# Fitting a minibinder to a strand edge of LptA

How does a small protein hold on to the edge of a β-sheet? The edge offers backbone hydrogen bonds, while the surface beside it mixes oily side chains with charged ones. Here the target is the lipopolysaccharide export protein LptA from Zymobacter, and the binder has 68 residues.

Target sequence: MSIRWLTPLMAAVGIAAGLTTTSALALDSDARQPIRVSAGQLQLDDRNGSAIYSGTVHIEQGSMKLDADQVVLTRSAAGGLSTMRATGKGKRAYIEQKPSPQEGLVKGWGDTIVYSADSRKVELIGHAELHRGTDTFTGAYVQYFMNTRQVQAQGAGKNNTGNGRIEMTISPDAR

Starting binder: MSITILLDGREYHTPKDPDELRRLLRDPRKRRRLLRFFRDAFGGFGDEESADEAFEQFIEDARRALRQ

Predicted complex (target, then binder):
Amino acid sequence: MSIRWLTPLMAAVGIAAGLTTTSALALDSDARQPIRVSAGQLQLDDRNGSAIYSGTVHIEQGSMKLDADQVVLTRSAAGGLSTMRATGKGKRAYIEQKPSPQEGLVKGWGDTIVYSADSRKVELIGHAELHRGTDTFTGAYVQYFMNTRQVQAQGAGKNNTGNGRIEMTISPDAR
Amino acid sequence: MSITILLDGREYHTPKDPDELRRLLRDPRKRRRLLRFFRDAFGGFGDEESADEAFEQFIEDARRALRQ
Repeated sequence: MSIRWLTPLMAAVGIAAGLTTTSALALDSDARQPIRVSAGQLQLDDRNGSAIYSGTVHIEQGSMKLDADQVVLTRSAAGGLSTMRATGKGKRAYIEQKPSPQEGLVKGWGDTIVYSADSRKVELIGHAELHRGTDTFTGAYVQYFMNTRQVQAQGAGKNNTGNGRIEMTISPDAR
Repeated sequence: MSITILLDGREYHTPKDPDELRRLLRDPRKRRRLLRFFRDAFGGFGDEESADEAFEQFIEDARRALRQ
């Protein structure tokens, strides 16, 4: 008779990989800044979870600035993403943001701009134009991922006034 | 700035209904509903504290506008 396999498995716990909590916030300081909105009108609708700003809309959060004639903020009902959908009337909507302290502004224009919070994605839709440093991207649709700084562009489909082409200018060396 | 709030099947619109909006802002239950709204609408673009600060600024701006 022996009773000896009640060995306490004291798991070596406490390896909190705390590195995820400290340094990354320096690259994302805009998200910690207050959101400021200037507009002529605000409509809040609790039933569908939308906030509609209109009348020369200007939104700032840190280095991020957004200008449009209307901006709709919407939450996803199914636990999806918050989005900002900005539209222009007579002129394109505009967004700018500084990706890091060492980089200049990234600037975007589109008839509609969609900023998706969770993916940090900016979609420029219709007469899209993006300036990143000395690089220029134009097309019917341009998307930009703030985290990775990746750009994807698409020309207009064959059914419209667009030529179906993507145009970009890449400066080899600005010196 | 004009404000329209659709909450619990009611519409609150400045300057058309200033007394109704004033009563809404004094009601703790309705204020919590608006706070949740702001957290949901803005929560993905910042941290939790940024959404709460945006809500407090909205409340102060609304109160200031209603004192006219």

The binder's first strand pairs with the target's Gly40 to Asp46, and its second helix lies against the neighboring side chains. All structures and binding outcomes here are computational estimates, with nothing measured. Each variant edits the binder and is compared with the reference, the best design so far.

## Variant 1: leucine in place of Ala41, threonine in place of Asp47

What follows from a larger side chain in helix 2 and one less charge in the next loop?

Prediction: A large gain. Ala41 only grazes the target, whereas leucine rests against target Ala51, Leu73, Thr74 and Arg75, and its backbone hydrogen-bonds to target Ser82. Thr47 loses a backbone bond to target Ala31. Filling a partly oily space probably drives the gain, though neither edit is isolated. This becomes the reference.

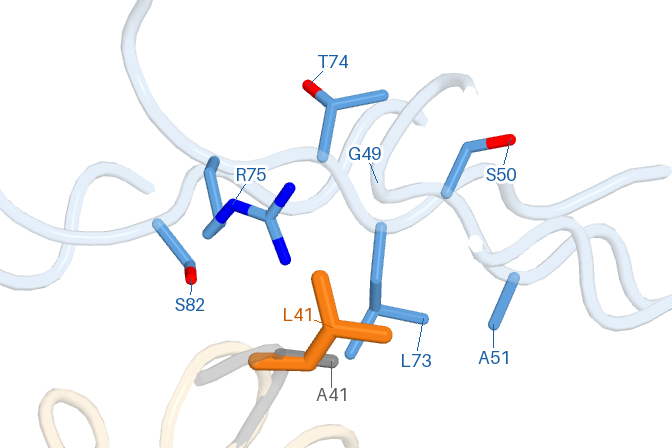
Leucine in place of Ala41 near target Ala51, Leu73 and Arg75, with the old side chain gray, the new orange and the target blue. Dashes in these pictures mark polar contacts in a single prediction; the text counts only contacts that most of the models share.

## Variant 2: arginine in place of Leu34, tyrosine in place of Phe58

How do more polar side chains fare in helices 2 and 3?

Prediction: Binding is far less likely, and the model finds no reliable placement. In the reference, Phe58 covers target Leu42 and Leu44, and Leu34 brushes the latter. A charge or hydroxyl may be costly in these oily surroundings.

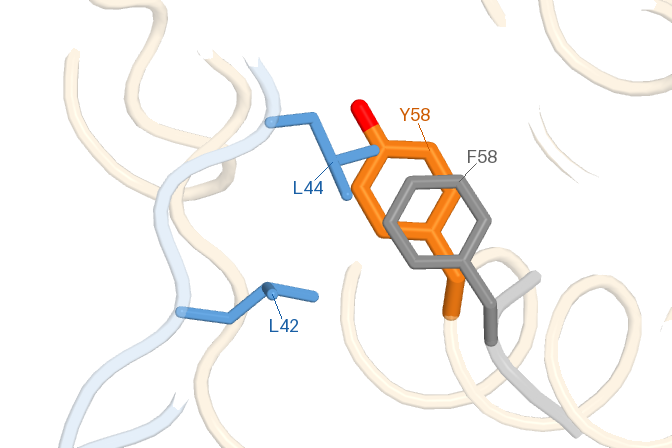
Tyrosine in place of Phe58, overlaid on the reference pose, with target Leu42 and Leu44.

## Variant 3: tyrosine in place of Phe45, serine in place of Asp61

What happens when one helix gains a ring hydroxyl and another loses an acid?

Prediction: Essentially no change, so the reference stays. Tyr45 keeps most of phenylalanine's packing and hydrogen-bonds to the target backbone at Ser82, Met84 and Tyr115. Those bonds may merely repay the cost of shedding water. Binder position 61 has no lasting contact either way.

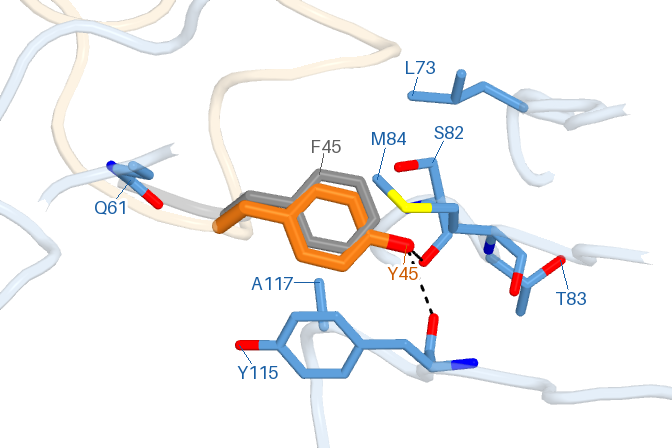
Tyrosine in place of Phe45 among target Ser82, Met84 and Tyr115.

## Variant 4: phenylalanine in place of Leu7, methionine in place of Gly9, arginine in place of Leu41

What does added bulk do in strand 1, its following loop and helix 2?

Prediction: A large loss, with no trustworthy pose. The reference's Leu7 touches target Asp46, and its Gly9 skims target Arg47. Arg41 is a plausible culprit, putting positive charge where leucine meets target Leu73 and Arg75, but the other edits may contribute.

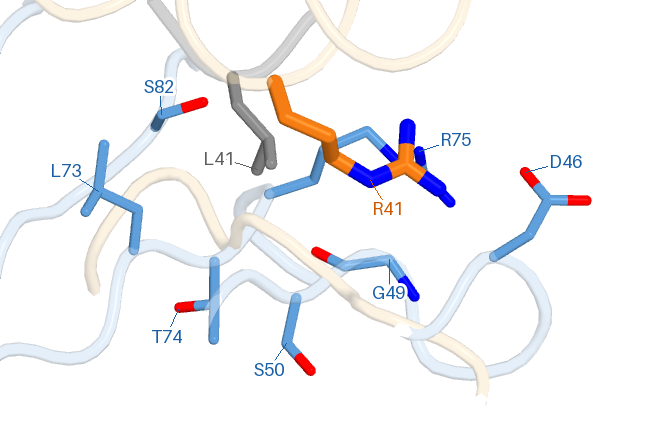
Arginine in place of Leu41, overlaid on the reference pose, near target Leu73 and Arg75.

## Variant 5: threonine in place of Ser2, arginine in place of Glu11, alanine in place of Arg67

How does the design respond to edits in both strands and the last helix?

Prediction: By the model, it is more likely to bind. Thr2 keeps serine's backbone bonds to target Gly40 and Leu42, while binder positions 11 and 67 make no steady contact. Threonine's preference for strands might help, but the contacts do not explain the gain. All three edits enter the reference.

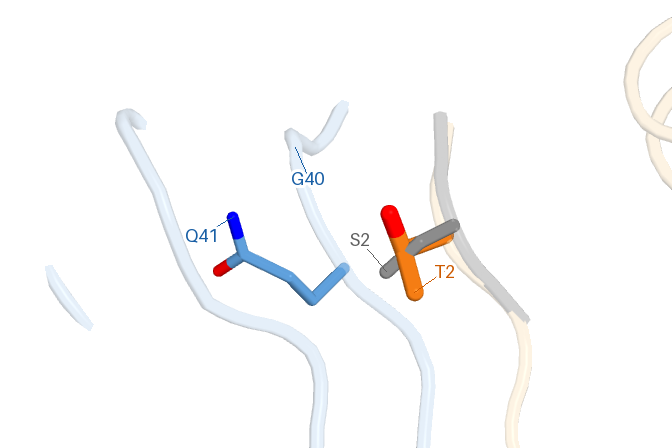
Threonine in place of Ser2 beside target Gly40 and Gln41.

## Variant 6: arginine in place of Gln57

What does a positive charge do here in helix 3?

Prediction: A loss. Gln57 lies against target Arg36 and hydrogen-bonds to the backbone of target Val37. Arginine gives up that bond and brings like charges together, both probably unfavorable. Binder Met1 and Glu53 also lose contacts.

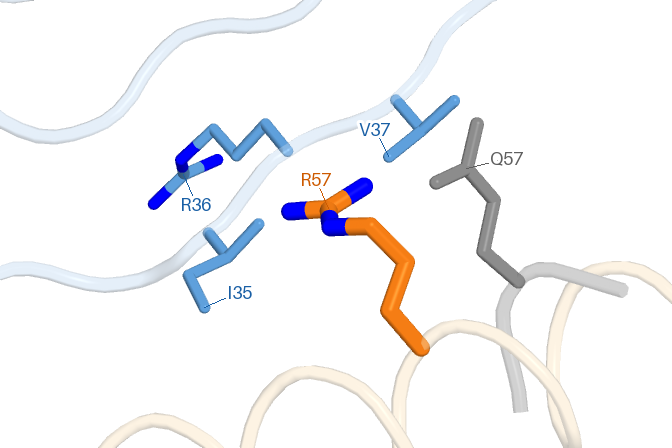
Arginine in place of Gln57 with target Ile35, Arg36 and Val37.

## Variant 7: glutamate in place of Thr4, isoleucine in place of Phe42, tyrosine in place of Phe45

What comes of an acid in strand 1 and two aromatic replacements in helix 2?

Prediction: Binding becomes much less likely. Phe42 spans target Ile35, Tyr53 and Leu73, but isoleucine reaches only Ile35. Glu4 keeps the strand pairing and adds a hydrogen bond to target Gln43, while Tyr45 again bonds to target backbone. Since variant 3 tolerates that tyrosine, the lost ring at 42 is the leading suspect.

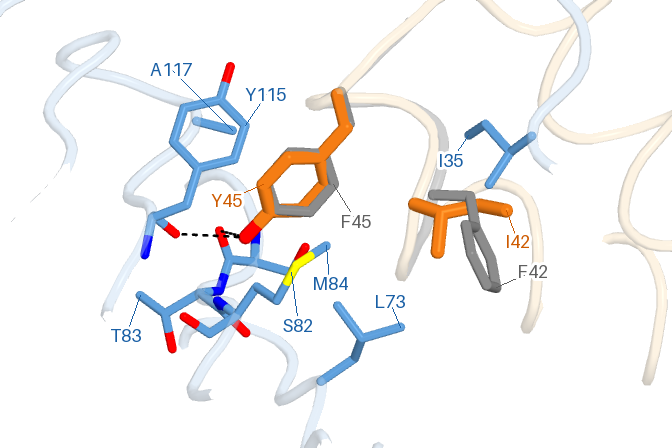
Tyrosine in place of Phe45 and isoleucine in place of Phe42, near target Ile35, Leu73 and Met84.

## Variant 8: serine in place of Met1, methionine in place of Phe45

What if the first residue shrinks and a helix 2 ring becomes a flexible chain?

Prediction: The model gives a large loss. Met45 still touches target Met84 and Tyr115 but leaves Ser82, Thr83 and Ala117. Ser1 loses methionine's packing on target Ala39 and Gln41. Reduced coverage at either position could be responsible.

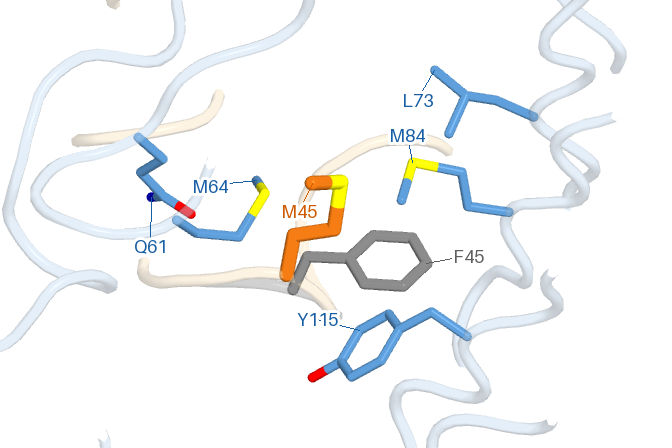
Methionine in place of Phe45 near target Met84 and Tyr115, with the old binder overlaid on the new pose.

## Variant 9: valine in place of Leu6, glutamine in place of Leu7

What is the effect of replacing neighboring leucines in strand 1?

Prediction: This variant is far less likely to bind. Val6 retains the backbone bonds to target Leu44 and Asp46 and the packing on Asp45, and Gln7 still touches Asp46. The contacts leave the loss unexplained; the leucines may support the binder's own fold.

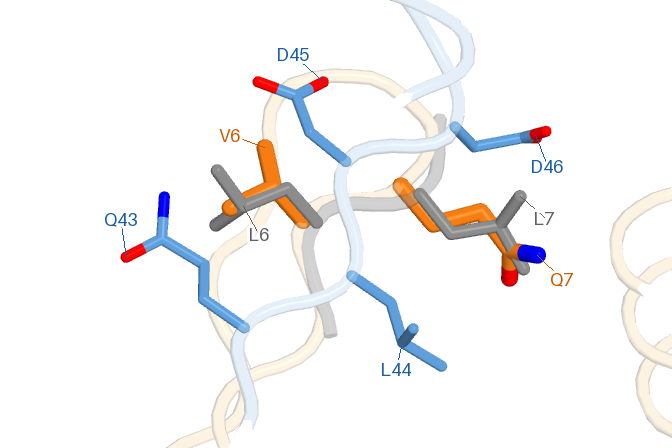
Valine in place of Leu6 and glutamine in place of Leu7, along target Gln43 to Asp46.

## Variant 10: tyrosine in place of Ile5, tyrosine in place of Leu41

How do aromatic rings suit these strand and helix positions?

Prediction: A steep loss, and the model cannot settle on a pose. In the reference, Ile5 meets target Leu44, and Leu41 sits among target Ala51, Leu73 and Arg75. Either space may be too tight for a rigid, hydroxyl-bearing ring.

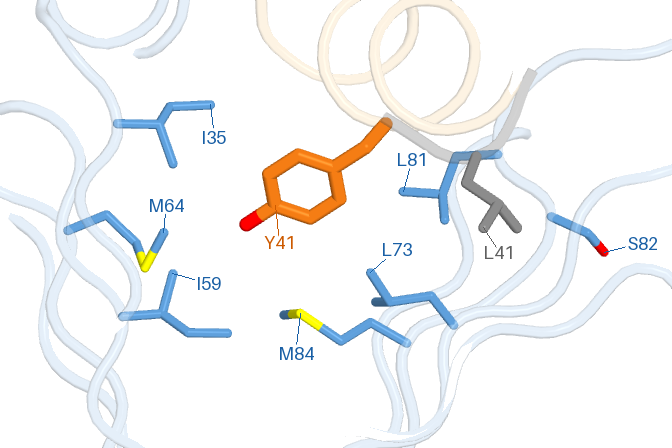
Tyrosine in place of Leu41, with target Leu73, Leu81, Ser82 and Met84.

## Variant 11: methionine in place of Phe37, tyrosine in place of Asp40, lysine in place of Glu53

What results from exchanging a ring and two acids in the helices?

Prediction: Binding is about as likely as before, and the reference stands. Met37 keeps target Leu44 and Asp46 but covers less than phenylalanine. Tyr40 trades a salt bridge with target Arg75 for packing on target Gly49, still touching Arg75. Lys53, like glutamate, rests on target Pro34. The salt bridge looks replaceable, although opposing effects could cancel.

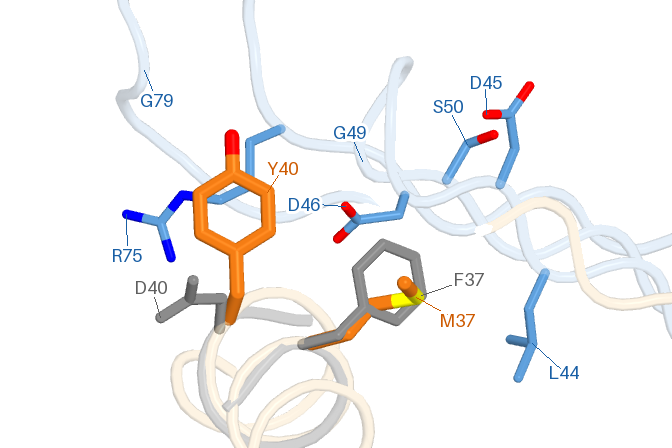
Methionine in place of Phe37 and tyrosine in place of Asp40, near target Leu44, Gly49 and Arg75.

## Variant 12: tyrosine in place of Phe37, glutamine in place of Leu41, methionine in place of Gly46

How does a more polar helix 2 fare alongside a bulkier loop?

Prediction: A large loss. Gln41 hydrogen-bonds to target Tyr53 but abandons target Leu73, Thr74 and Arg75. Tyr37 retains only target Asp46, and binder Phe38 slips off target Leu44. Met46 newly touches target Pro34 and Ile35, apparently too little to offset the missing packing.

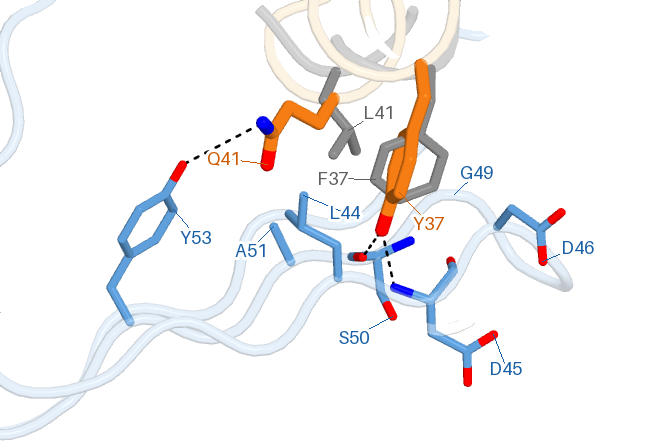
Glutamine in place of Leu41 and tyrosine in place of Phe37, with target Leu44, Asp46, Ala51 and Tyr53.

## Variant 13: alanine in place of Arg26

What does removing a charge from helix 1 do?

Prediction: No appreciable change. Neither side chain makes lasting contact with the target, which fits a position outside the interface. The reference keeps arginine.

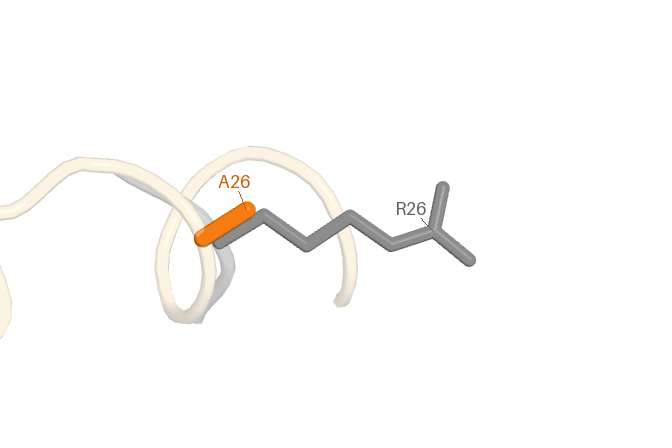
Alanine in place of Arg26, with no target residue close enough to draw.

## Variant 14: lysine in place of Phe38, tyrosine in place of Ala54

What happens when helix 2 loses a ring and helix 3 gains one?

Prediction: The modelled chance of binding falls sharply, and no convincing pose emerges. The reference's Phe38 sits on target Leu44, and its Ala54 just reaches target Ile35. Lysine may bury a charge, or tyrosine may crowd the interface.

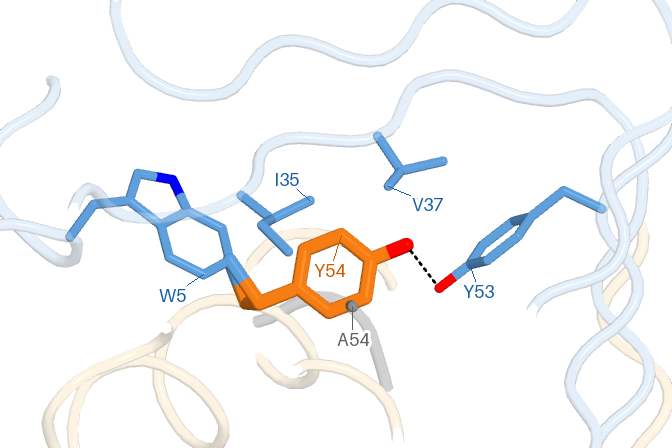
Tyrosine in place of Ala54 near target Ile35, Val37 and Tyr53.

## Variant 15: leucine in place of Phe37

How does a smaller oily side chain do here in helix 2?

Prediction: A gain, making this the reference. Leucine keeps target Leu44 and Gly49 while withdrawing from Asp45, Asp46 and Ser50. Binder Asp40 loses its backbone bond to target Ser82. Leucine may fit better by staying nonpolar without pressing on the acids; methionine and tyrosine, tried with other edits, both still touch target Asp46.

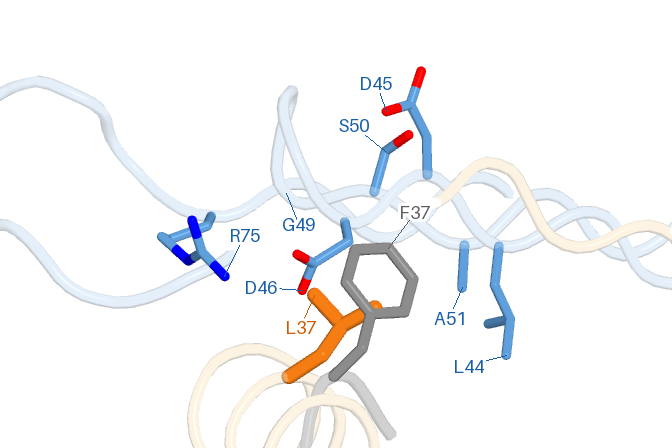
Leucine in place of Phe37, with target Leu44, Asp46 and Gly49.

## Variant 16: methionine in place of Leu41

What does an unbranched side chain of similar size do?

Prediction: Binding is less likely. Methionine keeps target Ser50, Ala51 and Leu73 and adds Gly49, but loses Thr74 and Arg75. Leucine's branched shape seems to matter beyond its oiliness.

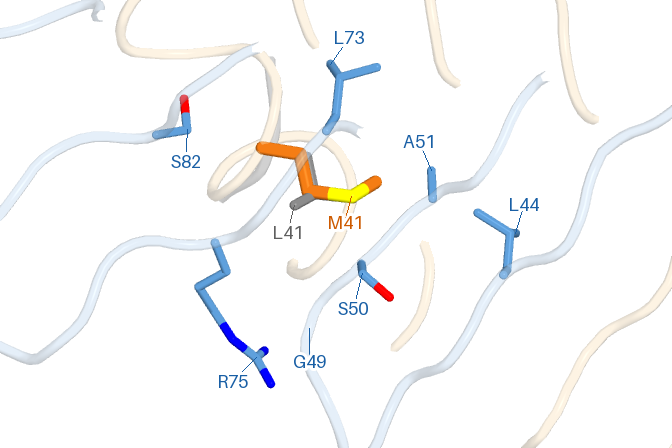
Methionine in place of Leu41 among target Gly49, Ala51, Leu73 and Arg75.

## Variant 17: glutamine in place of Glu56

What follows from neutralizing this acid in helix 3?

Prediction: The outlook is much the same. Neither residue engages the target steadily, so this charge appears unimportant, and the edit is not kept.

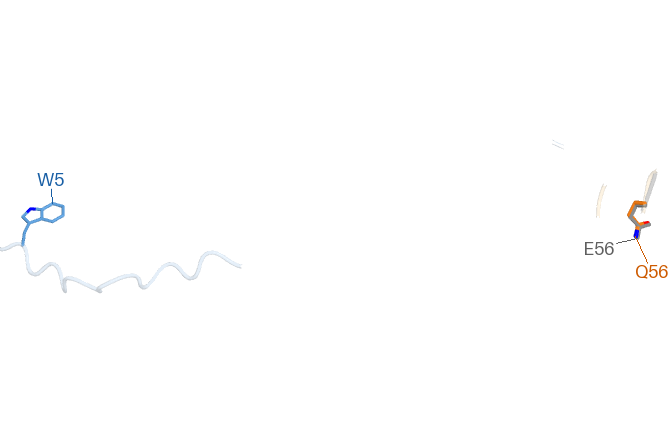
Glutamine in place of Glu56, with target Trp5.

## What this target asks of a binder

The best design is variant 15, which carries Thr2, Arg11, Leu37, Leu41, Thr47 and Ala67. Its modelled interface is confident, and it is predicted to be far more likely to bind than the start.

Final binder: MTITILLDGRRYHTPKDPDELRRLLRDPRKRRRLLRLFRDLFGGFGTEESADEAFEQFIEDARRALAQ

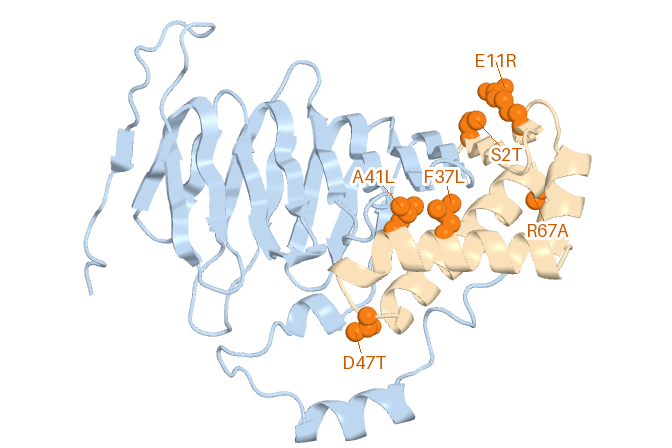
The final complex, with the target pale blue, the binder pale orange and side chains changed from the start as orange spheres.

The predictions favor a binder strand whose positions 2, 4 and 6 pair with the target's Gly40 to Asp46, backed by well-fitted hydrophobic side chains. Single edits support binder Leu37 over target Leu44, Leu41 beside target Leu73, and neutral Gln57 bonding to target Val37. Combined edits suggest keeping binder Leu6 and Leu7, Phe38 and Phe58 over target Leu44, Phe42 against target Ile35 and Tyr53, and phenylalanine or tyrosine at 45 against target Met84 and Tyr115.

The predictions disfavor positive charge beside target Arg36 and, less certainly, polar or oversized side chains at binder position 41 and shrinking the aromatic anchors. Extra hydrogen bonds do not appear to make up for lost hydrophobic packing.